Q: A tyrosine sits on the strands of this site, with acidic and basic side chains around it. The target is a pentapeptide repeat-containing protein from Oerskovia, with this sequence: MTTVPPRIKRLRAGVRTAGDAAVLGAEERRHDERFEGADLSHTDLSDITFERCDLVGLSLHQADLRAATFSESRLERIDAPVLSAPRSVWHDVVLDGSRIGSAELYESGWRSVELVDCKLGYVNLRGATIRDLRLTRCTVDELDLTNAQATRVAFEDTAVDHLVLASARLVHVDLRGAVLRRITSIERLAGATVSPAQLVDLAPLFAAELGIRVEG

The starting design is a minibinder of 70 residues: LTKDDLKELLEMKKNFQKRFPDYLDDLDDDDDDDDDRRRRRRRRDDIKEAFRPAFQRRIEERMEDMRRRR

Computed backbone of the complex, before any changes:
Amino acid sequence: MTTVPPRIKRLRAGVRTAGDAAVLGAEERRHDERFEGADLSHTDLSDITFERCDLVGLSLHQADLRAATFSESRLERIDAPVLSAPRSVWHDVVLDGSRIGSAELYESGWRSVELVDCKLGYVNLRGATIRDLRLTRCTVDELDLTNAQATRVAFEDTAVDHLVLASARLVHVDLRGAVLRRITSIERLAGATVSPAQLVDLAPLFAAELGIRVEG
Amino acid sequence: LTKDDLKELLEMKKNFQKRFPDYLDDLDDDDDDDDDRRRRRRRRDDIKEAFRPAFQRRIEERMEDMRRRR
């Protein structure tokens, strides 16, 4: 064997107390709360910790989430034309039904995360460390893994228009459930798995990288 | 910059521009209240002002990557 799938921890249902999003601020530690329907745009949430929280129907447009931590938490219907969460930590998280235009997530840490039914524009994961990530029924315009280390990543019914792999290190990255159009630094696909049909689709990119001309 | 580099930058511009209309459509509300119209305009301006520097940052990062390949 072969490709090892991501190990995704199932979030446990628990009692969540209604939280007041209006009082959220930097460096707070919140746990076992549910925050609904708030506009947190431009809010300073740097270094905030959410543990066992539900974040539902929130706008995080240009909220400052630098070094924020999400642990054992569910984020649903998040709207963020620009999400700013560099060096953030995402452990045991589900992001569901969300729309993000430009996500700044450089140098972030990911462990046991599932993105479901999300519409994502540019996802900047430069320098990130990713362990156990699954994207299901998502669309991604660009997934930038420059200088990232990714272990056990899978895609299901997901379109990734542009995959950027400059200096990436991939281990057990299963691309068979992704529809890919462009790959930058295709030589960095070492450690990824593709299907035979995908290999046929990608052949022109491999030929171009090797300087092989293809003429009819 | 090579011809292929320029094509990549143009494709990034096209994709970024597609995202902008998506967010504007969500702000389209048929409420005729003047206060609601001012609120919608402020939201549109806020989103517009955020996308411009985000896009510029992505372009600058990509151009730096292209320079490093040489």

How do they meet?

A: Two binder helices and their connecting loop lie against the target's strands and loops, with binder Phe16 on that tyrosine, Tyr122. The structures and binding effects described here may be plausible, but all are computed rather than measured.

Q: The first round combines F16M, D25A and R62Q. What happens?

A: Besides Phe16's contact with the tyrosine, Arg62 forms a salt bridge with target Glu142, while Asp25 has no steady partner. The variant scores below the start, which remains the working design. It cannot be placed reliably, perhaps because an aromatic contact and a charge pair go together.

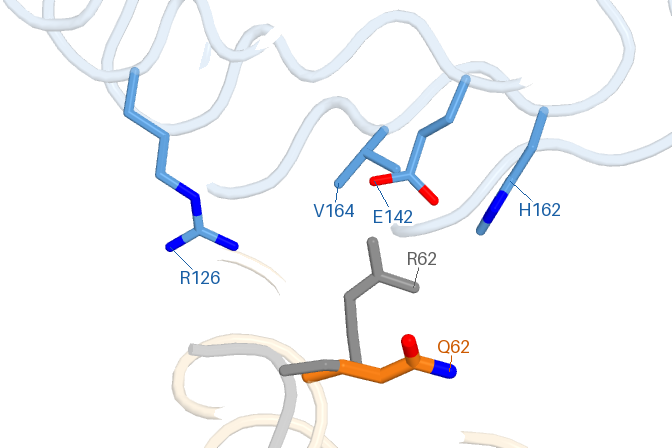
R62Q is shown near target Arg126 and Glu142, with the old side chain gray, the new one orange and target residues blue. Dashes in these pictures mark polar contacts in a single prediction; the text follows the consensus of the predictions, so the two can differ.

Q: What about E8L, I47T and R58L?

A: Glu8 grazes the target, Ile47 rests on its Pro81, and Arg58 pairs with its Glu142 and Asp144. This set also scores below the start. Its placement is uncertain; lost packing or charge pairing could be responsible.

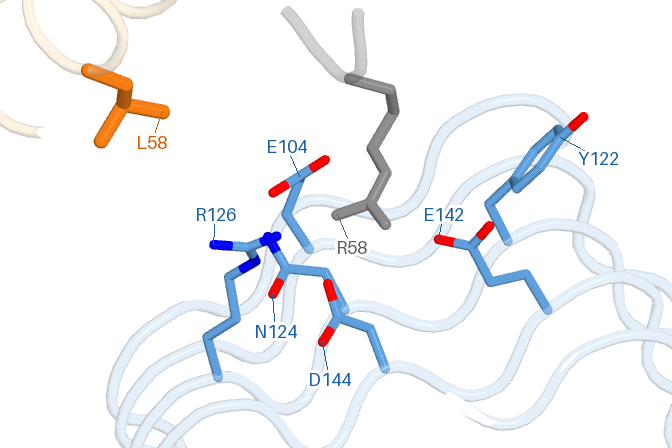
R58L appears with target Glu104, Arg126, Glu142 and Asp144.

Q: And L27Q, D29A and R52E?

A: Leu27 and Asp29 in the loop and Arg52 in helix 2 make no lasting target contact. The result scores far above the start and becomes the working design. The new residues also lack partners, but binder Phe16 gains target Gly101 and binder Phe20 gains target Ile100, while some other contacts go. The benefit is probably indirect, and no single substitution can be credited.

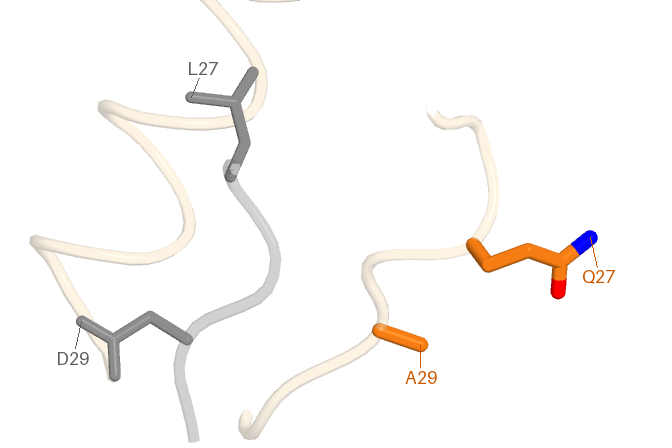
L27Q and D29A are shown, with no target residue close enough to draw.

Q: What does P53E do alone?

A: Pro53, in helix 2, has no steady target partner. Glutamate scores above it and is kept. It finds no partner either, but binder Arg58 gains salt bridges to target Glu142 and Asp144. Proline lacks the backbone hydrogen that helices use for bonding, so replacing it may steady this helix.

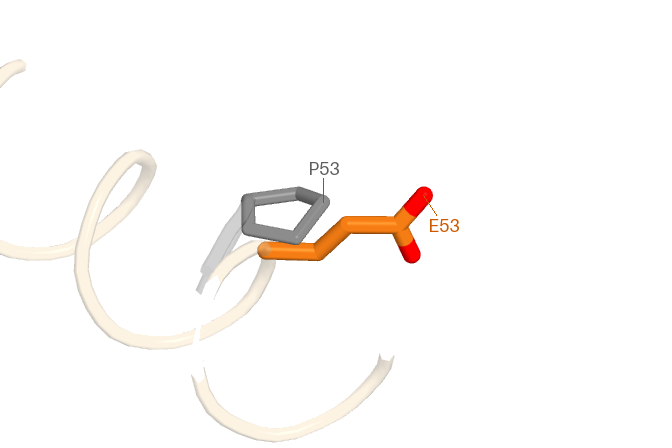
P53E is shown, with no target residue nearby.

Q: How about R57L, a turn further along?

A: Arg57 only brushes target Glu104. Leucine scores below the working design. It makes no steady contact, and neighbouring Arg58 switches from target Glu142 and Asp144 to Glu104. Having both arginines may let the binder serve both acidic spots.

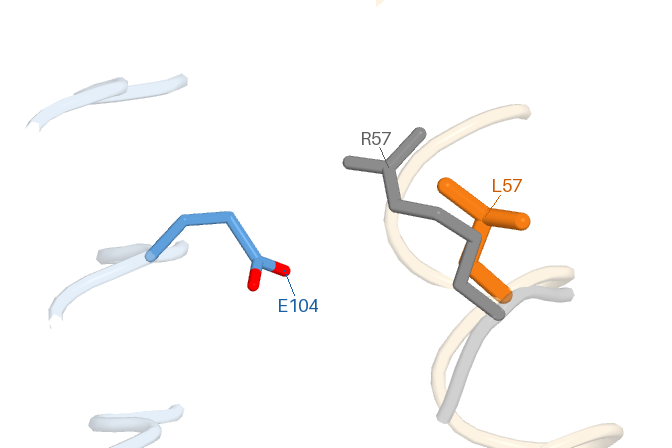
R57L appears beside target Glu104.

Q: What comes of K13E, F16M and D30E?

A: In the working design, neither Lys13 and Phe16 in helix 1 nor Asp30 in the loop holds a steady target contact. The trio scores far below it. No dependable binding arrangement emerges, and the contacts do not explain the drop.

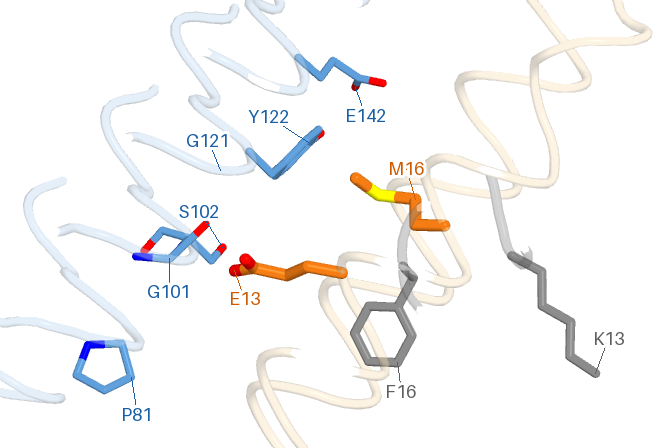
F16M and K13E are shown with target Gly101, Gly121 and Tyr122.

Q: And R19I?

A: Arg19, in helix 1, pairs with target Asp141, though close to the target's positive Lys119. The substitution scores below the working design. Isoleucine lies against target Gly121 and Asp141, but that packing probably cannot repay the lost salt bridge.

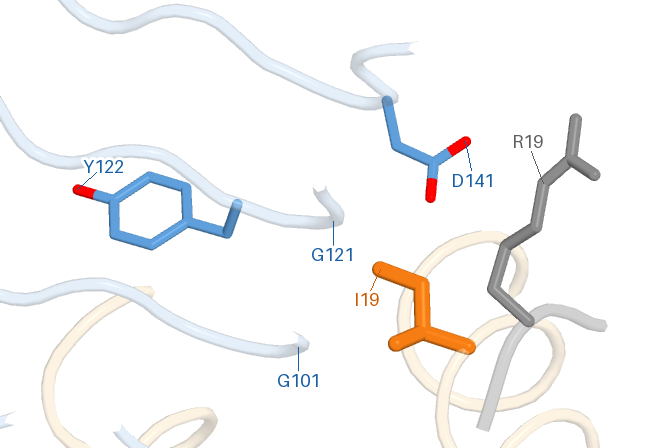
R19I appears with target Gly121, Tyr122 and Asp141.

Q: How do M12Y and A50I fare?

A: Met12 skims target Tyr122, and Ala50 nestles against target Gln62 and Val82. Together they score far below the working design, with no reliable placement. Branched isoleucine may crowd the space alanine fills, though the new tyrosine could also be responsible.

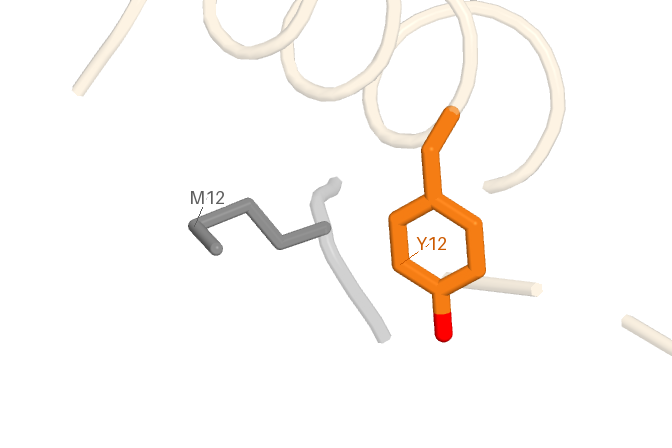
M12Y is shown, with no target residue near enough to include.

Q: What about D25W with R62Q?

A: Asp25 now pairs with target Arg99, and Arg62 with target Glu142. This variant scores far below the working design. Neither replacement holds a contact and the binder shifts, plausibly because two separate charge anchors disappear at once.

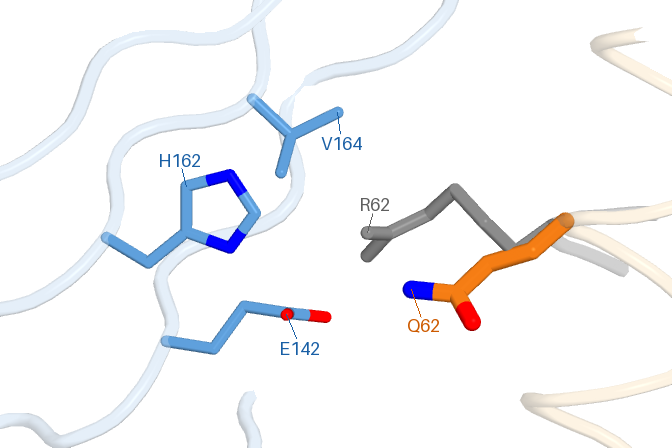
R62Q appears near target Glu142, His162 and Val164.

Q: And A54G with R68K?

A: Both are in helix 2, where Ala54 lightly touches target Ser102 and Arg68 has no steady partner. The pair scores far below the working design. Neither new residue engages the target, and binder Arg58 loses target Asp144. Glycine's flexibility may loosen the helix, although its effect is not isolated.

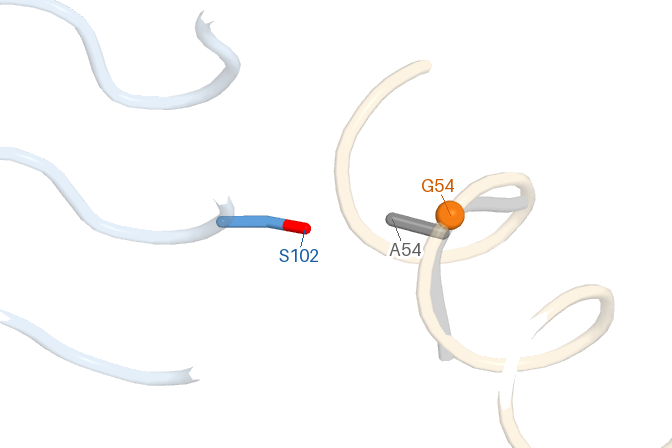
A54G is shown beside target Ser102.

Q: What does D46Y do?

A: Asp46, in helix 2, hydrogen-bonds to His42 in a target loop. Tyrosine here scores far below the working design and leaves the binder's position unresolved. The histidine likely suits a short hydrogen-bond acceptor better than a bulky ring.

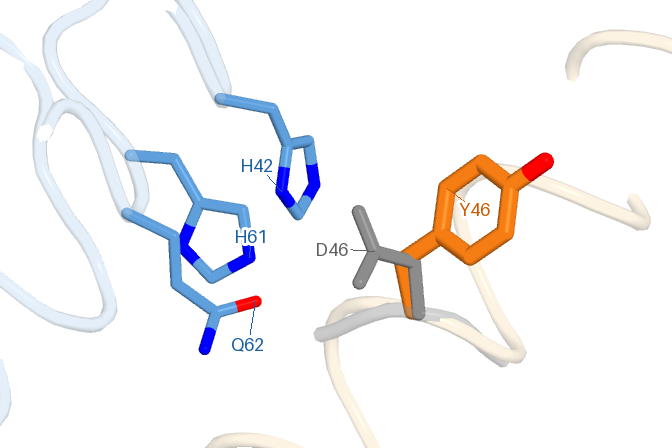
D46Y appears with target His42, His61 and Gln62.

Q: How about R43K and I47L?

A: Arg43 forms a salt bridge with target Asp79, and Ile47 sits against target His61 and Pro81. Though chemically conservative, the changes score far below the working design. Leucine keeps both partners, but lysine loses the bridge, and binder Asp46 and Ala50 lose their contacts too. This stretch seems sensitive to side-chain reach or shape.

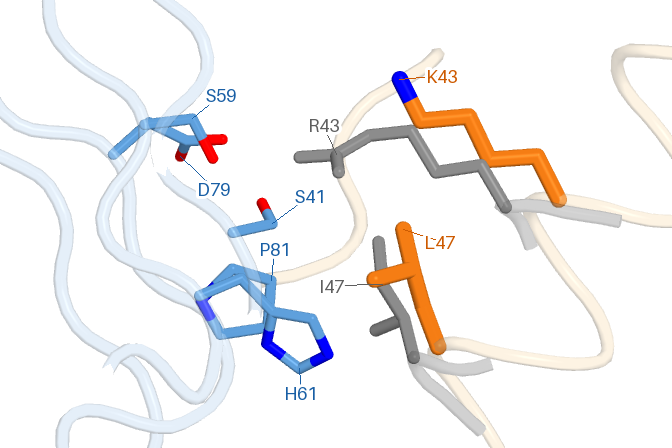
I47L and R43K are shown with target His61, Asp79 and Pro81.

Q: What happens with E11W, D25W and D46P?

A: Glu11 pairs with target Arg181, Asp25 with target Arg99, and Asp46 bonds to target His42. The combination scores far below the working design. The binder shifts, with Trp11 on target His162 and Arg182, Trp25 meeting target Asp79 and Arg99, and Pro46 unengaged. The added packing apparently cannot offset lost polar contacts and a proline in the helix.

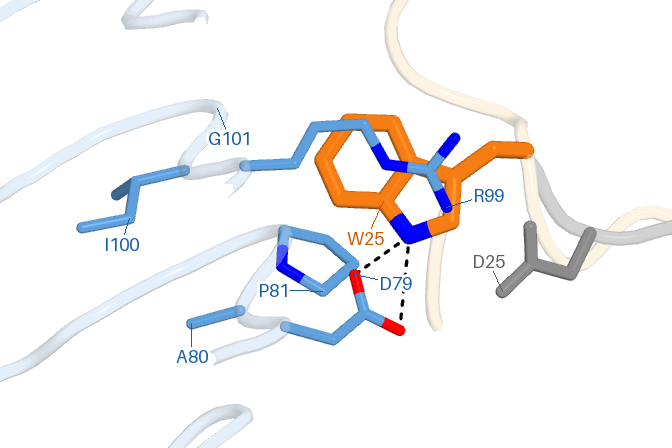
D25W appears near target Asp79, Pro81 and Arg99.

Q: And R62K alone?

A: Arg62 bridges to target Glu142 while lying near target Arg126. With lysine, the design scores below the working one. The bridge survives, so charge alone does not explain it; binder Phe51 loses target Gly101, which may reflect a small rearrangement.

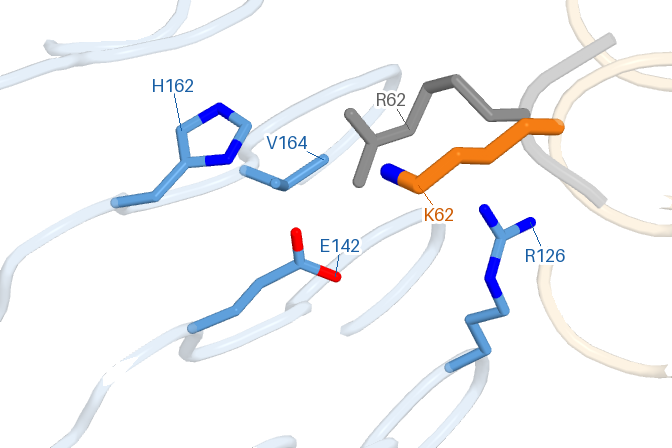
R62K is shown with target Arg126 and Glu142.

Q: What about E61Q and R67A?

A: Glu61 hydrogen-bonds to target Asn124 and pairs with target Arg126, but lies near the target's acidic Glu104 and Asp144. Arg67 has no steady contact. This round scores above the working design, and both substitutions carry forward. Gln61 keeps the hydrogen bond and still leans on the arginine, while binder Asn15 gains a bond to target Asp141. Relief of repulsion may outweigh the lost salt bridge, though R67A could contribute.

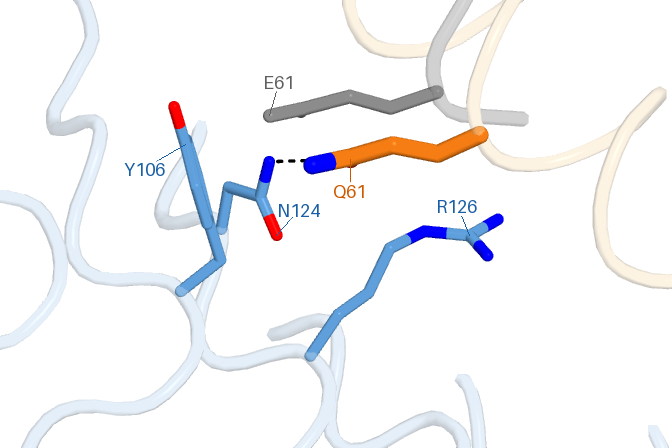
E61Q appears with target Tyr106, Asn124 and Arg126.

Q: How do R19V and I47Y fare?

A: Arg19 now bonds to target Lys119, Leu120 and Thr139 as well as Asp141, and Ile47 still rests on target His61 and Pro81. The variant scores far below the working design. Tyr47 keeps those partners and Val19 touches target Gly121 and Asp141, but the binder moves and its Asn15 loses its hydrogen bonds. Losing the arginine's network is a likely contributor, in line with R19I.

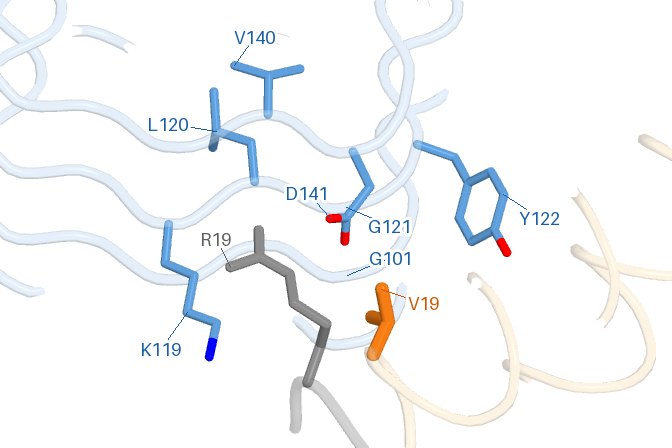
R19V is shown with target Lys119, Leu120, Gly121 and Asp141.

Q: And F16M with D46Y?

A: Phe16 lies on target Gly101, and Asp46 bonds to target His42 and His61. These substitutions score far below the working design, and no trustworthy placement results. D46Y alone does similar damage earlier, so it may suffice; methionine's share is unknown.

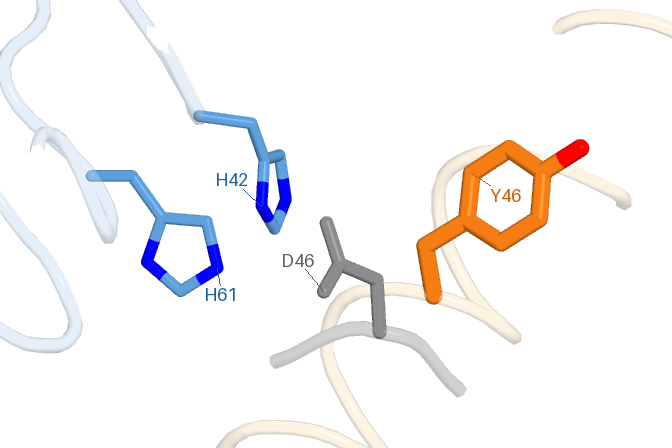
D46Y appears beside target His42 and His61.

Q: Where does that leave the design?

A: The best overall carries L27Q, D29A, R52E, P53E, E61Q and R67A. It scores far above the start, with a confidently predicted interface. Its sequence is: LTKDDLKELLEMKKNFQKRFPDYLDDQDADDDDDDDRRRRRRRRDDIKEAFEEAFQRRIEQRMEDMARRR

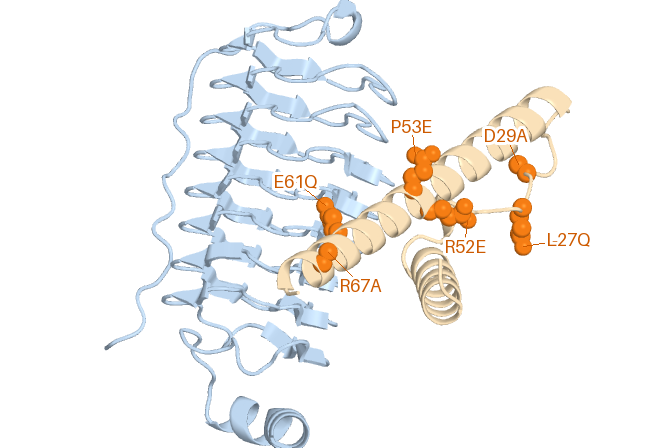
The whole final complex shows the target in pale blue and the binder in pale orange, with side chains that differ from the start as orange spheres.

Q: What does this target want from a binder?

A: On helix 1, the predictions favor Arg19, whose long, charged side chain reaches target Asp141 and the nearby backbone. Binder Met12, Asn15 and Phe51 meet target Tyr122, while the rings of binder Phe16, Phe20 and Tyr23 cover the patch around target Pro81 and Gly101, though none of these is tested alone.

On helix 2, they favor a short acceptor, Asp46, at the target's histidines, and positive Arg57 facing target Glu104. Combined substitutions also suggest keeping Arg43 for target Asp79, branched Ile47, small Ala50 and Ala54, and neutral, polar Gln61 amid the target's mixed charges. Arginine is preferred to lysine at binder position 62, despite having no steady contact in the final model.

The predictions disfavor replacing charge partners with hydrophobic residues, adding bulk against the histidines, and putting proline or possibly glycine in helix 2. They also reward attention to positions off the interface, where most of the retained substitutions lie.